Biochemist: The target is an SprT-like domain-containing protein from Oceanospirillales, possibly just one domain of it: MEQDINRRIHQLIRKASHYYDIPFPPPVILMDLLGSDAGQALPGKNRLRFNPALYRQNPTHFVHHIVAHEVAHLIAAKVYGHRIKPHGKEWQAVMALFQVPPERCHSYDIRHAGRHHFIYGCDCPEREIPLTAIRHNRIQHGVKYHCRHCGSVLTFRFDARNPR

The starting binder is a nanobody of 113 residues: QVQLVESGGGLVQPGRSLRLSCAASGYDVRLFTQAWYRQAPGKQRELVASIFVSGKTKYADSVKGRFTISRDNGKNTVYLQMNSLKPEDTAVYYCNVKSLDYWGQGTQVTVSS

Here is the predicted structure of the unmutated complex.
Amino acid sequence: MEQDINRRIHQLIRKASHYYDIPFPPPVILMDLLGSDAGQALPGKNRLRFNPALYRQNPTHFVHHIVAHEVAHLIAAKVYGHRIKPHGKEWQAVMALFQVPPERCHSYDIRHAGRHHFIYGCDCPEREIPLTAIRHNRIQHGVKYHCRHCGSVLTFRFDARNPR
Amino acid sequence: QVQLVESGGGLVQPGRSLRLSCAASGYDVRLFTQAWYRQAPGKQRELVASIFVSGKTKYADSVKGRFTISRDNGKNTVYLQMNSLKPEDTAVYYCNVKSLDYWGQGTQVTVSS
Repeated sequence: MEQDINRRIHQLIRKASHYYDIPFPPPVILMDLLGSDAGQALPGKNRLRFNPALYRQNPTHFVHHIVAHEVAHLIAAKVYGHRIKPHGKEWQAVMALFQVPPERCHSYDIRHAGRHHFIYGCDCPEREIPLTAIRHNRIQHGVKYHCRHCGSVLTFRFDARNPR
Repeated sequence: QVQLVESGGGLVQPGRSLRLSCAASGYDVRLFTQAWYRQAPGKQRELVASIFVSGKTKYADSVKGRFTISRDNGKNTVYLQMNSLKPEDTAVYYCNVKSLDYWGQGTQVTVSS
């Protein structure tokens, strides 16, 4: 499972080492992230964390894009310093070296991650009621929830990750 | 949009000097590795000099001690100072920003006795 991630990291580190003429130590790699985040870089500890559930959804895309995204944070911090903006010009320059588009967000399915991003409404003007994927799915299967303020049935408006 | 414009080439006698300039736009020269290449007629393009983000420089053996690559971050410009020129330095000189794969149009340097 992790062999393709590890191989990609070493390939990217070797590429960066040649390009910048700087040695980069191999990072500590953890497959311990949960929830909606695909990866996390900890430059101060030379550490990367990845979400195995999101990796399994599309391993090829994850290895190509997410791994490069997080390795670029480690490289940029060492080359340009720790006071840079995380997704600023410095990180983008490293992503250009890796030939990977500098995208900040992923589009993996996080419906069961427990986050409140399904936006519902009621008869109250401009009221937005964020619900979890669990409650959203129950409503799609016929469960009705009511606004505690006006008493009307909650109706789906949009997914906050993909606004209408 | 990235653009690279070389200038400063010309015809000079052996032993003389030239300074080439590469004016860059559309990116910050501070953030990328820059290089000068040259191509003589009938030969493959060869790397002459590189300047890394750190400011460290590297040179081809044939030009060490005679050529100096530098940059002026305020002018967003990369230079090649060419001293003690020899007939074998005759070539079209190109500047390049490696990871973006952009090249200038080239500037001719001719060293003739």

Where do they meet?

Structural biologist: The site is mostly helical, spanning target residues Tyr19 to Asp21, Val79 and Tyr80, and parts of the stretch from Lys89 to Leu97. All three nanobody binding loops, CDR1 to CDR3, reach it. Numbering runs sequentially along each chain, with no antibody scheme. Every structure and change in binding here comes from computation, not measurement.

Biochemist: Each round builds on the best design so far, the incumbent. What does the first swap, Ser99Gly in CDR3, do?

Structural biologist: The predicted effect is neutral, so the starting design stays. Glycine gives up serine's hydrogen bond to target Tyr19 and its packing against target Leu97. Binder Lys98 gains a backbone hydrogen bond to that tyrosine, which may compensate.

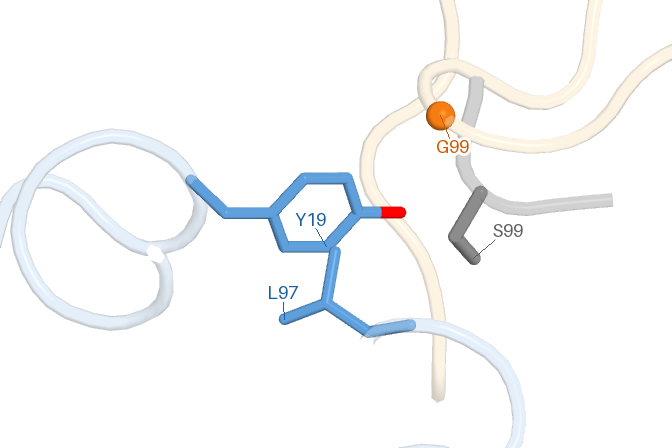
Ser99Gly is shown with the old side chain in gray, the new residue in orange, and target Tyr19 and Leu97 in blue. Only one of the repeated predictions is pictured each time, with dashes for its possible hydrogen bonds; the discussion ignores those that don't recur across predictions.

Biochemist: What about Leu31Tyr in CDR1?

Structural biologist: It is computed to be strongly unfavorable. Leucine makes a backbone hydrogen bond to target Tyr80 and lies against that ring and target Lys89. Tyrosine keeps all this and adds target Glu90, so the contacts don't explain the loss. Perhaps the rigid ring fits less comfortably.

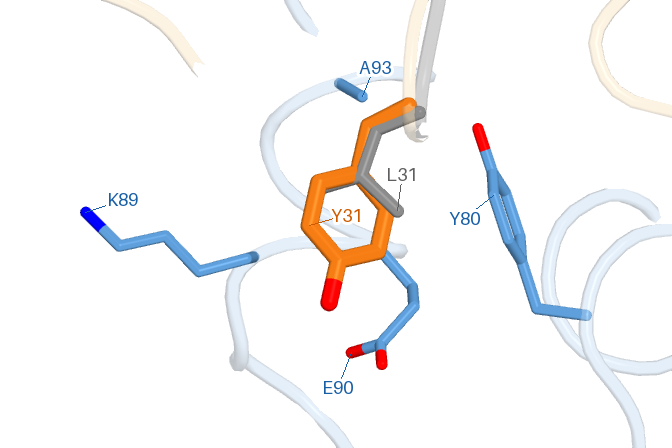
Leu31Tyr appears with target Tyr80, Lys89, Glu90 and Ala93.

Biochemist: And next door, Phe32Pro?

Structural biologist: That is expected to reduce affinity. Phenylalanine rests on target Ala93, whereas proline only grazes target Tyr19. Binder Leu31 picks up target Glu90, but binder Ser99 loses its hydrogen bond and its contact with target Leu97. Proline's constrained backbone may shift how the loops sit.

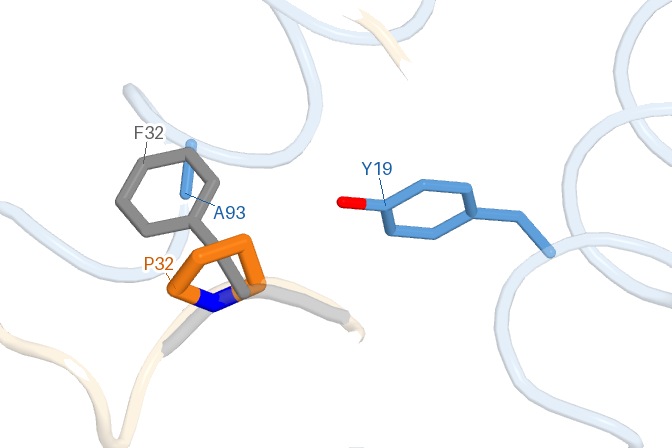
Phe32Pro is drawn with target Tyr19 and Ala93.

Biochemist: How does Asp28Glu, also in CDR1, fare?

Structural biologist: The predicted effect is positive, making this the incumbent. Aspartate has no stable partner, but glutamate lies against target Lys89 and forms a salt bridge with it, probably thanks to its extra methylene. Binder Arg30 also gains a salt bridge to target Glu90.

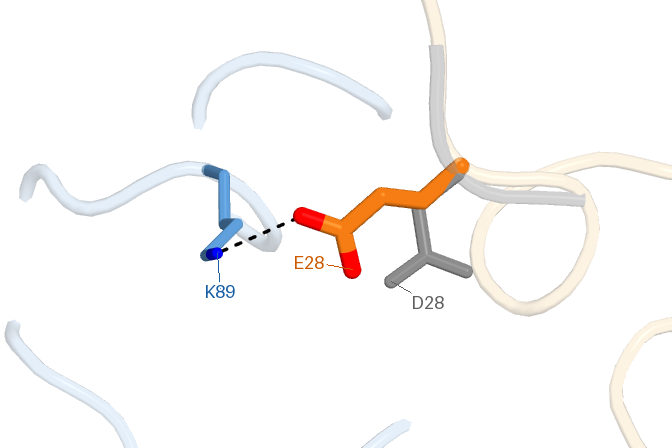
Asp28Glu is shown beside target Lys89.

Biochemist: Round five combines Glu28Arg and Phe32Tyr in CDR1 with Lys98Leu in CDR3. What happens?

Structural biologist: This variant is far less likely to bind, by the model, and has no reliable placement. The replaced residues contact target Lys89, Ala93 and Tyr19, respectively. Arginine facing lysine could be repulsive, but no single swap can be blamed.

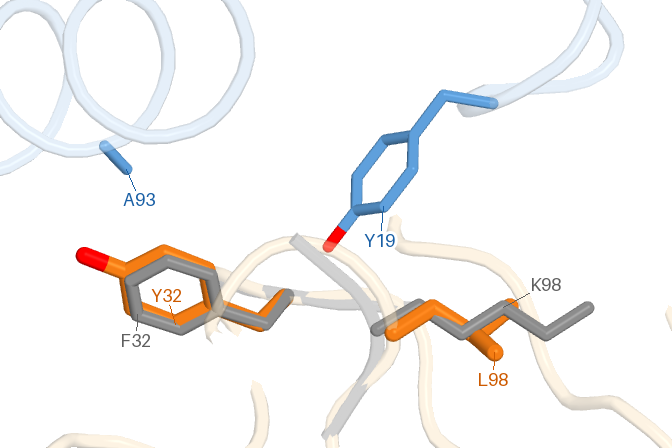
Phe32Tyr and Lys98Leu are overlaid on the earlier design's pose, with target Tyr19 and Ala93.

Biochemist: What of Leu31Pro with Phe52Leu in CDR2?

Structural biologist: The predicted effect is strongly negative, and the binding geometry is uncertain. In the incumbent, Leu31 touches target Tyr80, Lys89 and Glu90, while Phe52 covers target Tyr19, Tyr20 and Asp21. Proline may distort CDR1, and leucine may be a poor substitute for a broad ring.

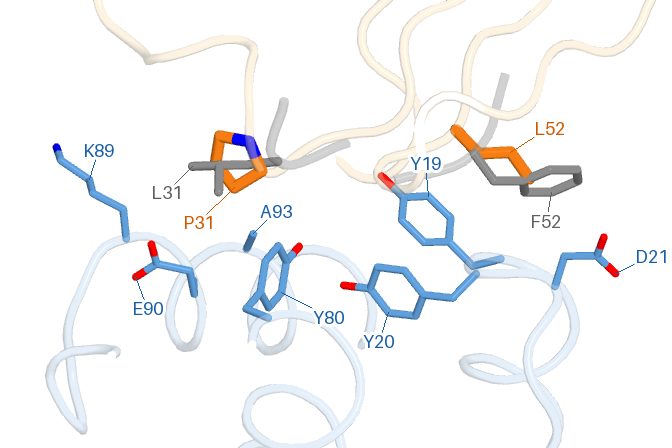
Leu31Pro and Phe52Leu appear with target residues including Tyr19, Tyr20, Tyr80 and Lys89.

Biochemist: And Leu31Val alone?

Structural biologist: It is expected to reduce affinity sharply. Valine keeps the backbone bond and packing at target Tyr80, but trades target Lys89 and Glu90 for Ala93. Since the larger tyrosine also fares badly, leucine's particular shape seems to matter beyond its hydrophobicity.

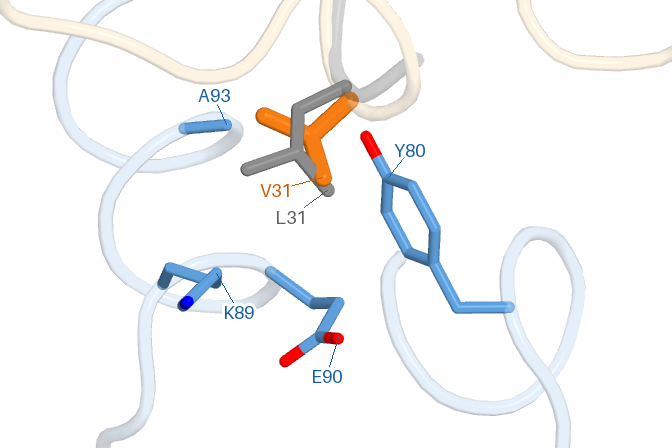
Leu31Val is drawn among target Tyr80, Lys89, Glu90 and Ala93.

Biochemist: How about Leu31Asp with Phe52Tyr?

Structural biologist: The pair is computed to be highly unfavorable, with no trustworthy pose from which to read new contacts. Aspartate would put a negative charge where leucine meets target Tyr80 and Glu90, a plausible cost, though the added hydroxyl at binder position 52 could contribute.

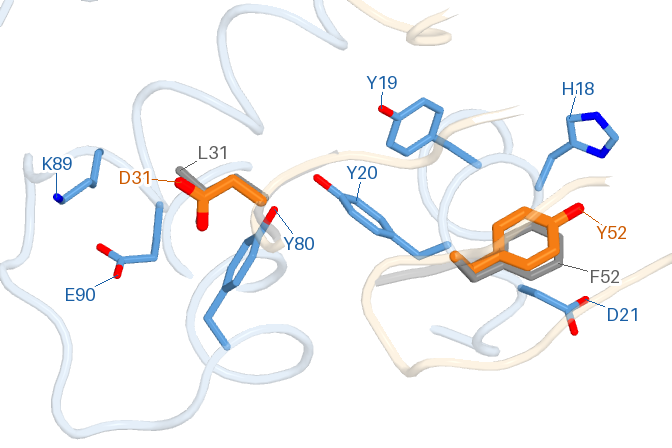
Leu31Asp and Phe52Tyr are overlaid on the earlier design's pose, with target residues including Tyr19, Asp21, Tyr80 and Glu90.

Biochemist: Round nine pairs Thr33Val in CDR1 with Ser54Leu in CDR2. What follows?

Structural biologist: Together they are expected to enhance affinity, and both carry forward. Valine keeps the backbone hydrogen bond and packing with target Tyr19, giving up threonine's side-chain bond, and binder Lys98 eases off that ring. Leu54 reaches target Ile22, where serine has no lasting contact. Added nonpolar contact may explain the gain, but neither swap is isolated.

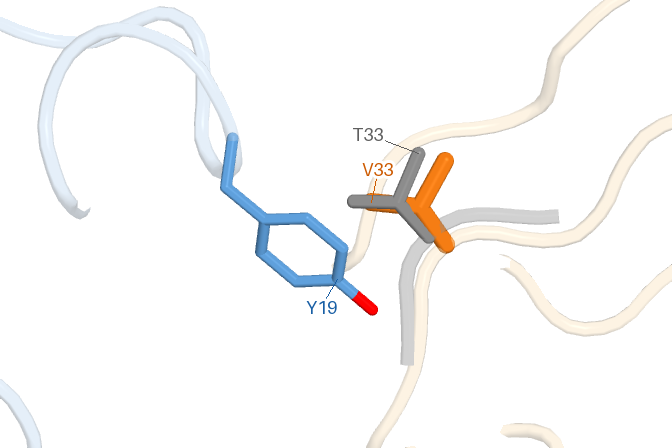
Thr33Val is shown beside target Tyr19.

Biochemist: What does Lys56Arg do in CDR2?

Structural biologist: Predicted binding is essentially unchanged, and the incumbent stays. Either residue forms a salt bridge with target Asp21, and arginine exchanges lysine's packing there for a hydrogen bond to its backbone. The shared charge may be what counts.

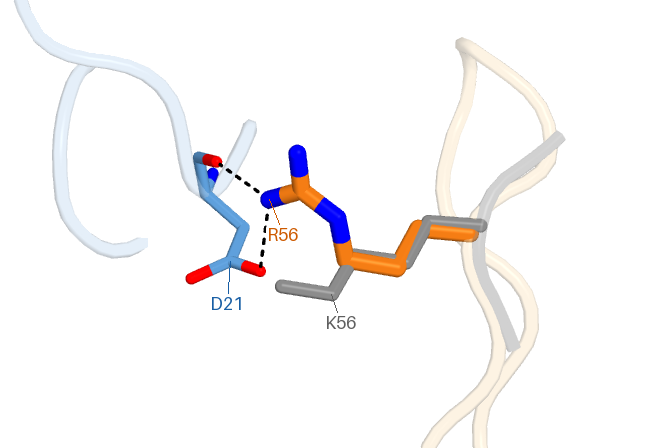
Lys56Arg appears with target Asp21.

Biochemist: And Lys98Leu by itself?

Structural biologist: The predicted effect is negative. Both residues only brush target Tyr19, so direct contacts offer no explanation.

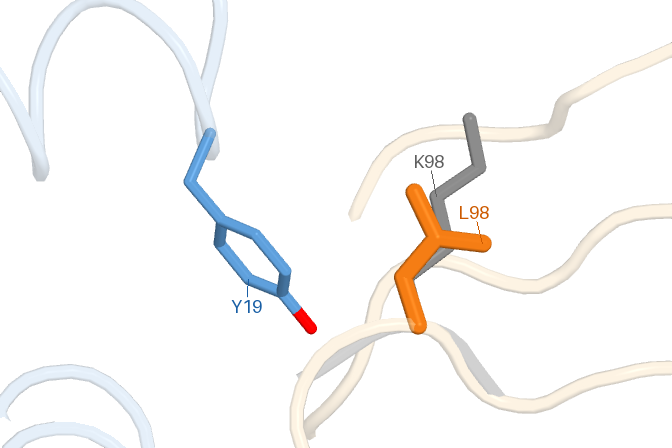
Lys98Leu is drawn with target Tyr19.

Biochemist: Further along CDR3, what about Leu100Ile?

Structural biologist: It is computed to be about neutral and isn't kept. Both isomers just skim target Ala96, suggesting a peripheral position. Binder Lys98 gains a backbone hydrogen bond to target Tyr19, without evident benefit.

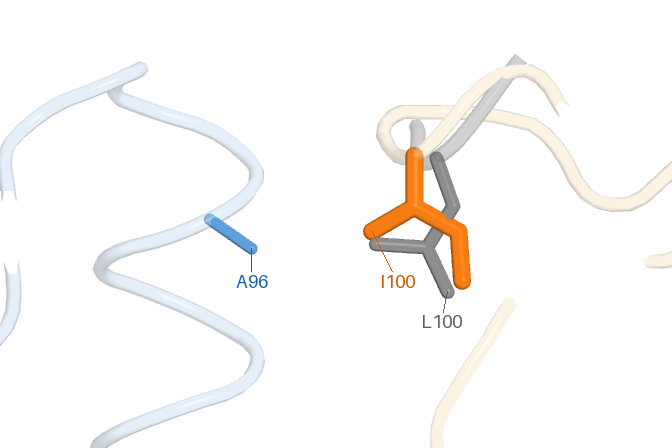
Leu100Ile is shown near target Ala96.

Biochemist: What comes of Arg30Tyr and Leu31Thr in CDR1, plus Lys56Asn?

Structural biologist: Binding becomes much less likely, by the model. At binder positions 30 and 56, salt bridges to target Glu90 and Asp21 become hydrogen bonds. Thr31 keeps the backbone bond but packs only against target Lys89. New packing, of Tyr30 on target Tyr80 and Lys89 and of binder Phe32 on target Ala96, apparently cannot make up for these losses.

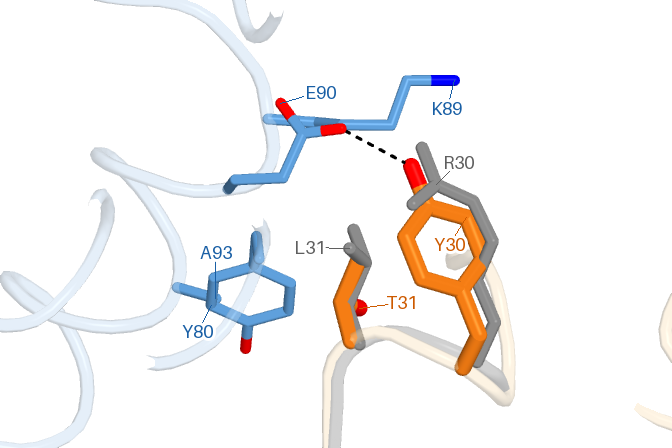
Leu31Thr and Arg30Tyr appear with target Tyr80, Lys89, Glu90 and Ala93.

Biochemist: And Arg30His with Leu31Arg?

Structural biologist: A large drop in affinity is expected, and the model cannot place the binder with confidence. Histidine, shorter and mostly neutral, is unlikely to preserve the bridge to target Glu90, while arginine would replace leucine's packing with a positive charge near target Lys89. Either could hurt.

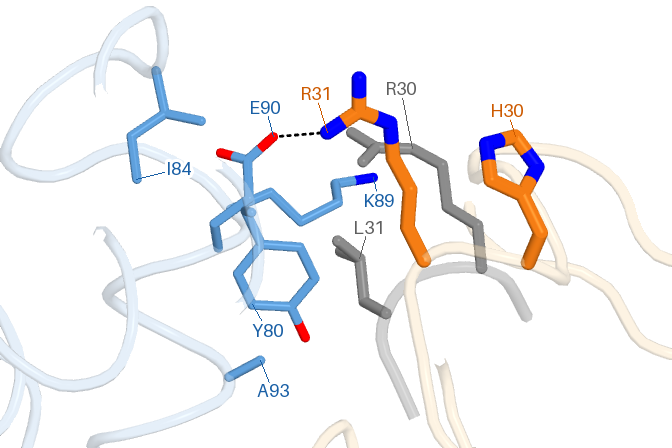
Leu31Arg and Arg30His are drawn with target Tyr80, Ile84, Lys89, Glu90 and Ala93.

Biochemist: How do Gln34His in CDR1, Lys56Arg and Ser99Ala do together?

Structural biologist: The combination is computed to be favorable and becomes the incumbent. Ala99 loses serine's hydrogen bond but still nestles against target Tyr19 and Leu97, which may suit a methyl group. Arg56, neutral in effect on its own, keeps the bridge to target Asp21. Neither residue at binder position 34 steadily touches the target, and the contacts leave the source of the gain unclear.

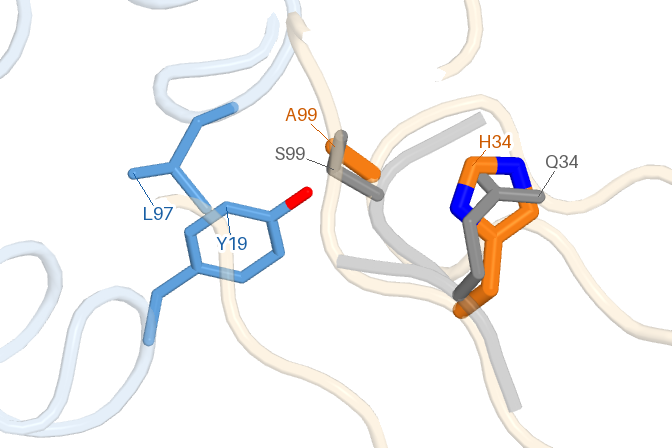
Ser99Ala and Gln34His are shown with target Tyr19 and Leu97.

Biochemist: What about Phe32Tyr, Val33Ile and His34Met, all in CDR1?

Structural biologist: Their predicted effect is negative. Tyr32 still meets target Ala93, Ile33 still holds target Tyr19, and Met34 has no steady partner. In CDR2, however, Phe52 loses target Tyr20, Val53 loses target Val79, and Lys58 loses its salt bridge to target Asp21. Extra bulk in CDR1 may displace the neighboring loop.

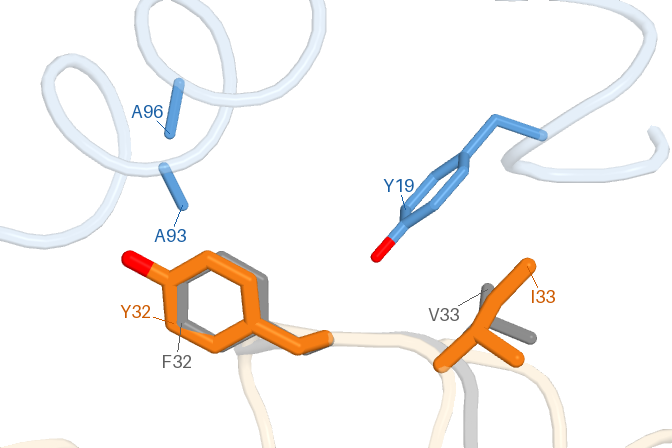
Phe32Tyr and Val33Ile appear with target Tyr19, Ala93 and Ala96.

Biochemist: Which design comes out best overall?

Structural biologist: The one from round fifteen, carrying Asp28Glu, Thr33Val, Gln34His, Ser54Leu, Lys56Arg and Ser99Ala: QVQLVESGGGLVQPGRSLRLSCAASGYEVRLFVHAWYRQAPGKQRELVASIFVLGRTKYADSVKGRFTISRDNGKNTVYLQMNSLKPEDTAVYYCNVKALDYWGQGTQVTVSS

It is predicted to bind far better than the start, with a confidently modelled interface.

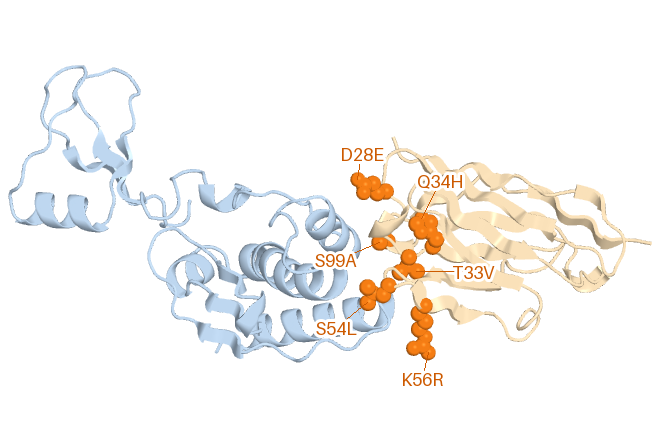
The whole final complex shows the target in pale blue and the binder in pale orange, with side chains that differ from the start as orange spheres.

Biochemist: So what does this target want from a binder?

Structural biologist: The predictions favor a nonpolar center flanked by matched charges. Binder Leu31 and Val33 combine packing with backbone hydrogen bonds to target Tyr80 and Tyr19, respectively. Binder Phe32 covers target Ala93, Phe52 and Val53 share target Tyr20, Leu54 reaches target Ile22, and a small Ala99 fits by target Leu97. Around these, the favored design has Glu28 for target Lys89, Arg30 for target Glu90, and basic side chains at 56 and 58 for target Asp21.

Above all, the predictions favor keeping leucine at 31, since every variant replacing it fares far worse, alone or in combination. They also argue against proline at 32 and leucine at 98 and, less certainly because those swaps come in groups, against removing the salt bridges or enlarging positions 32 and 33.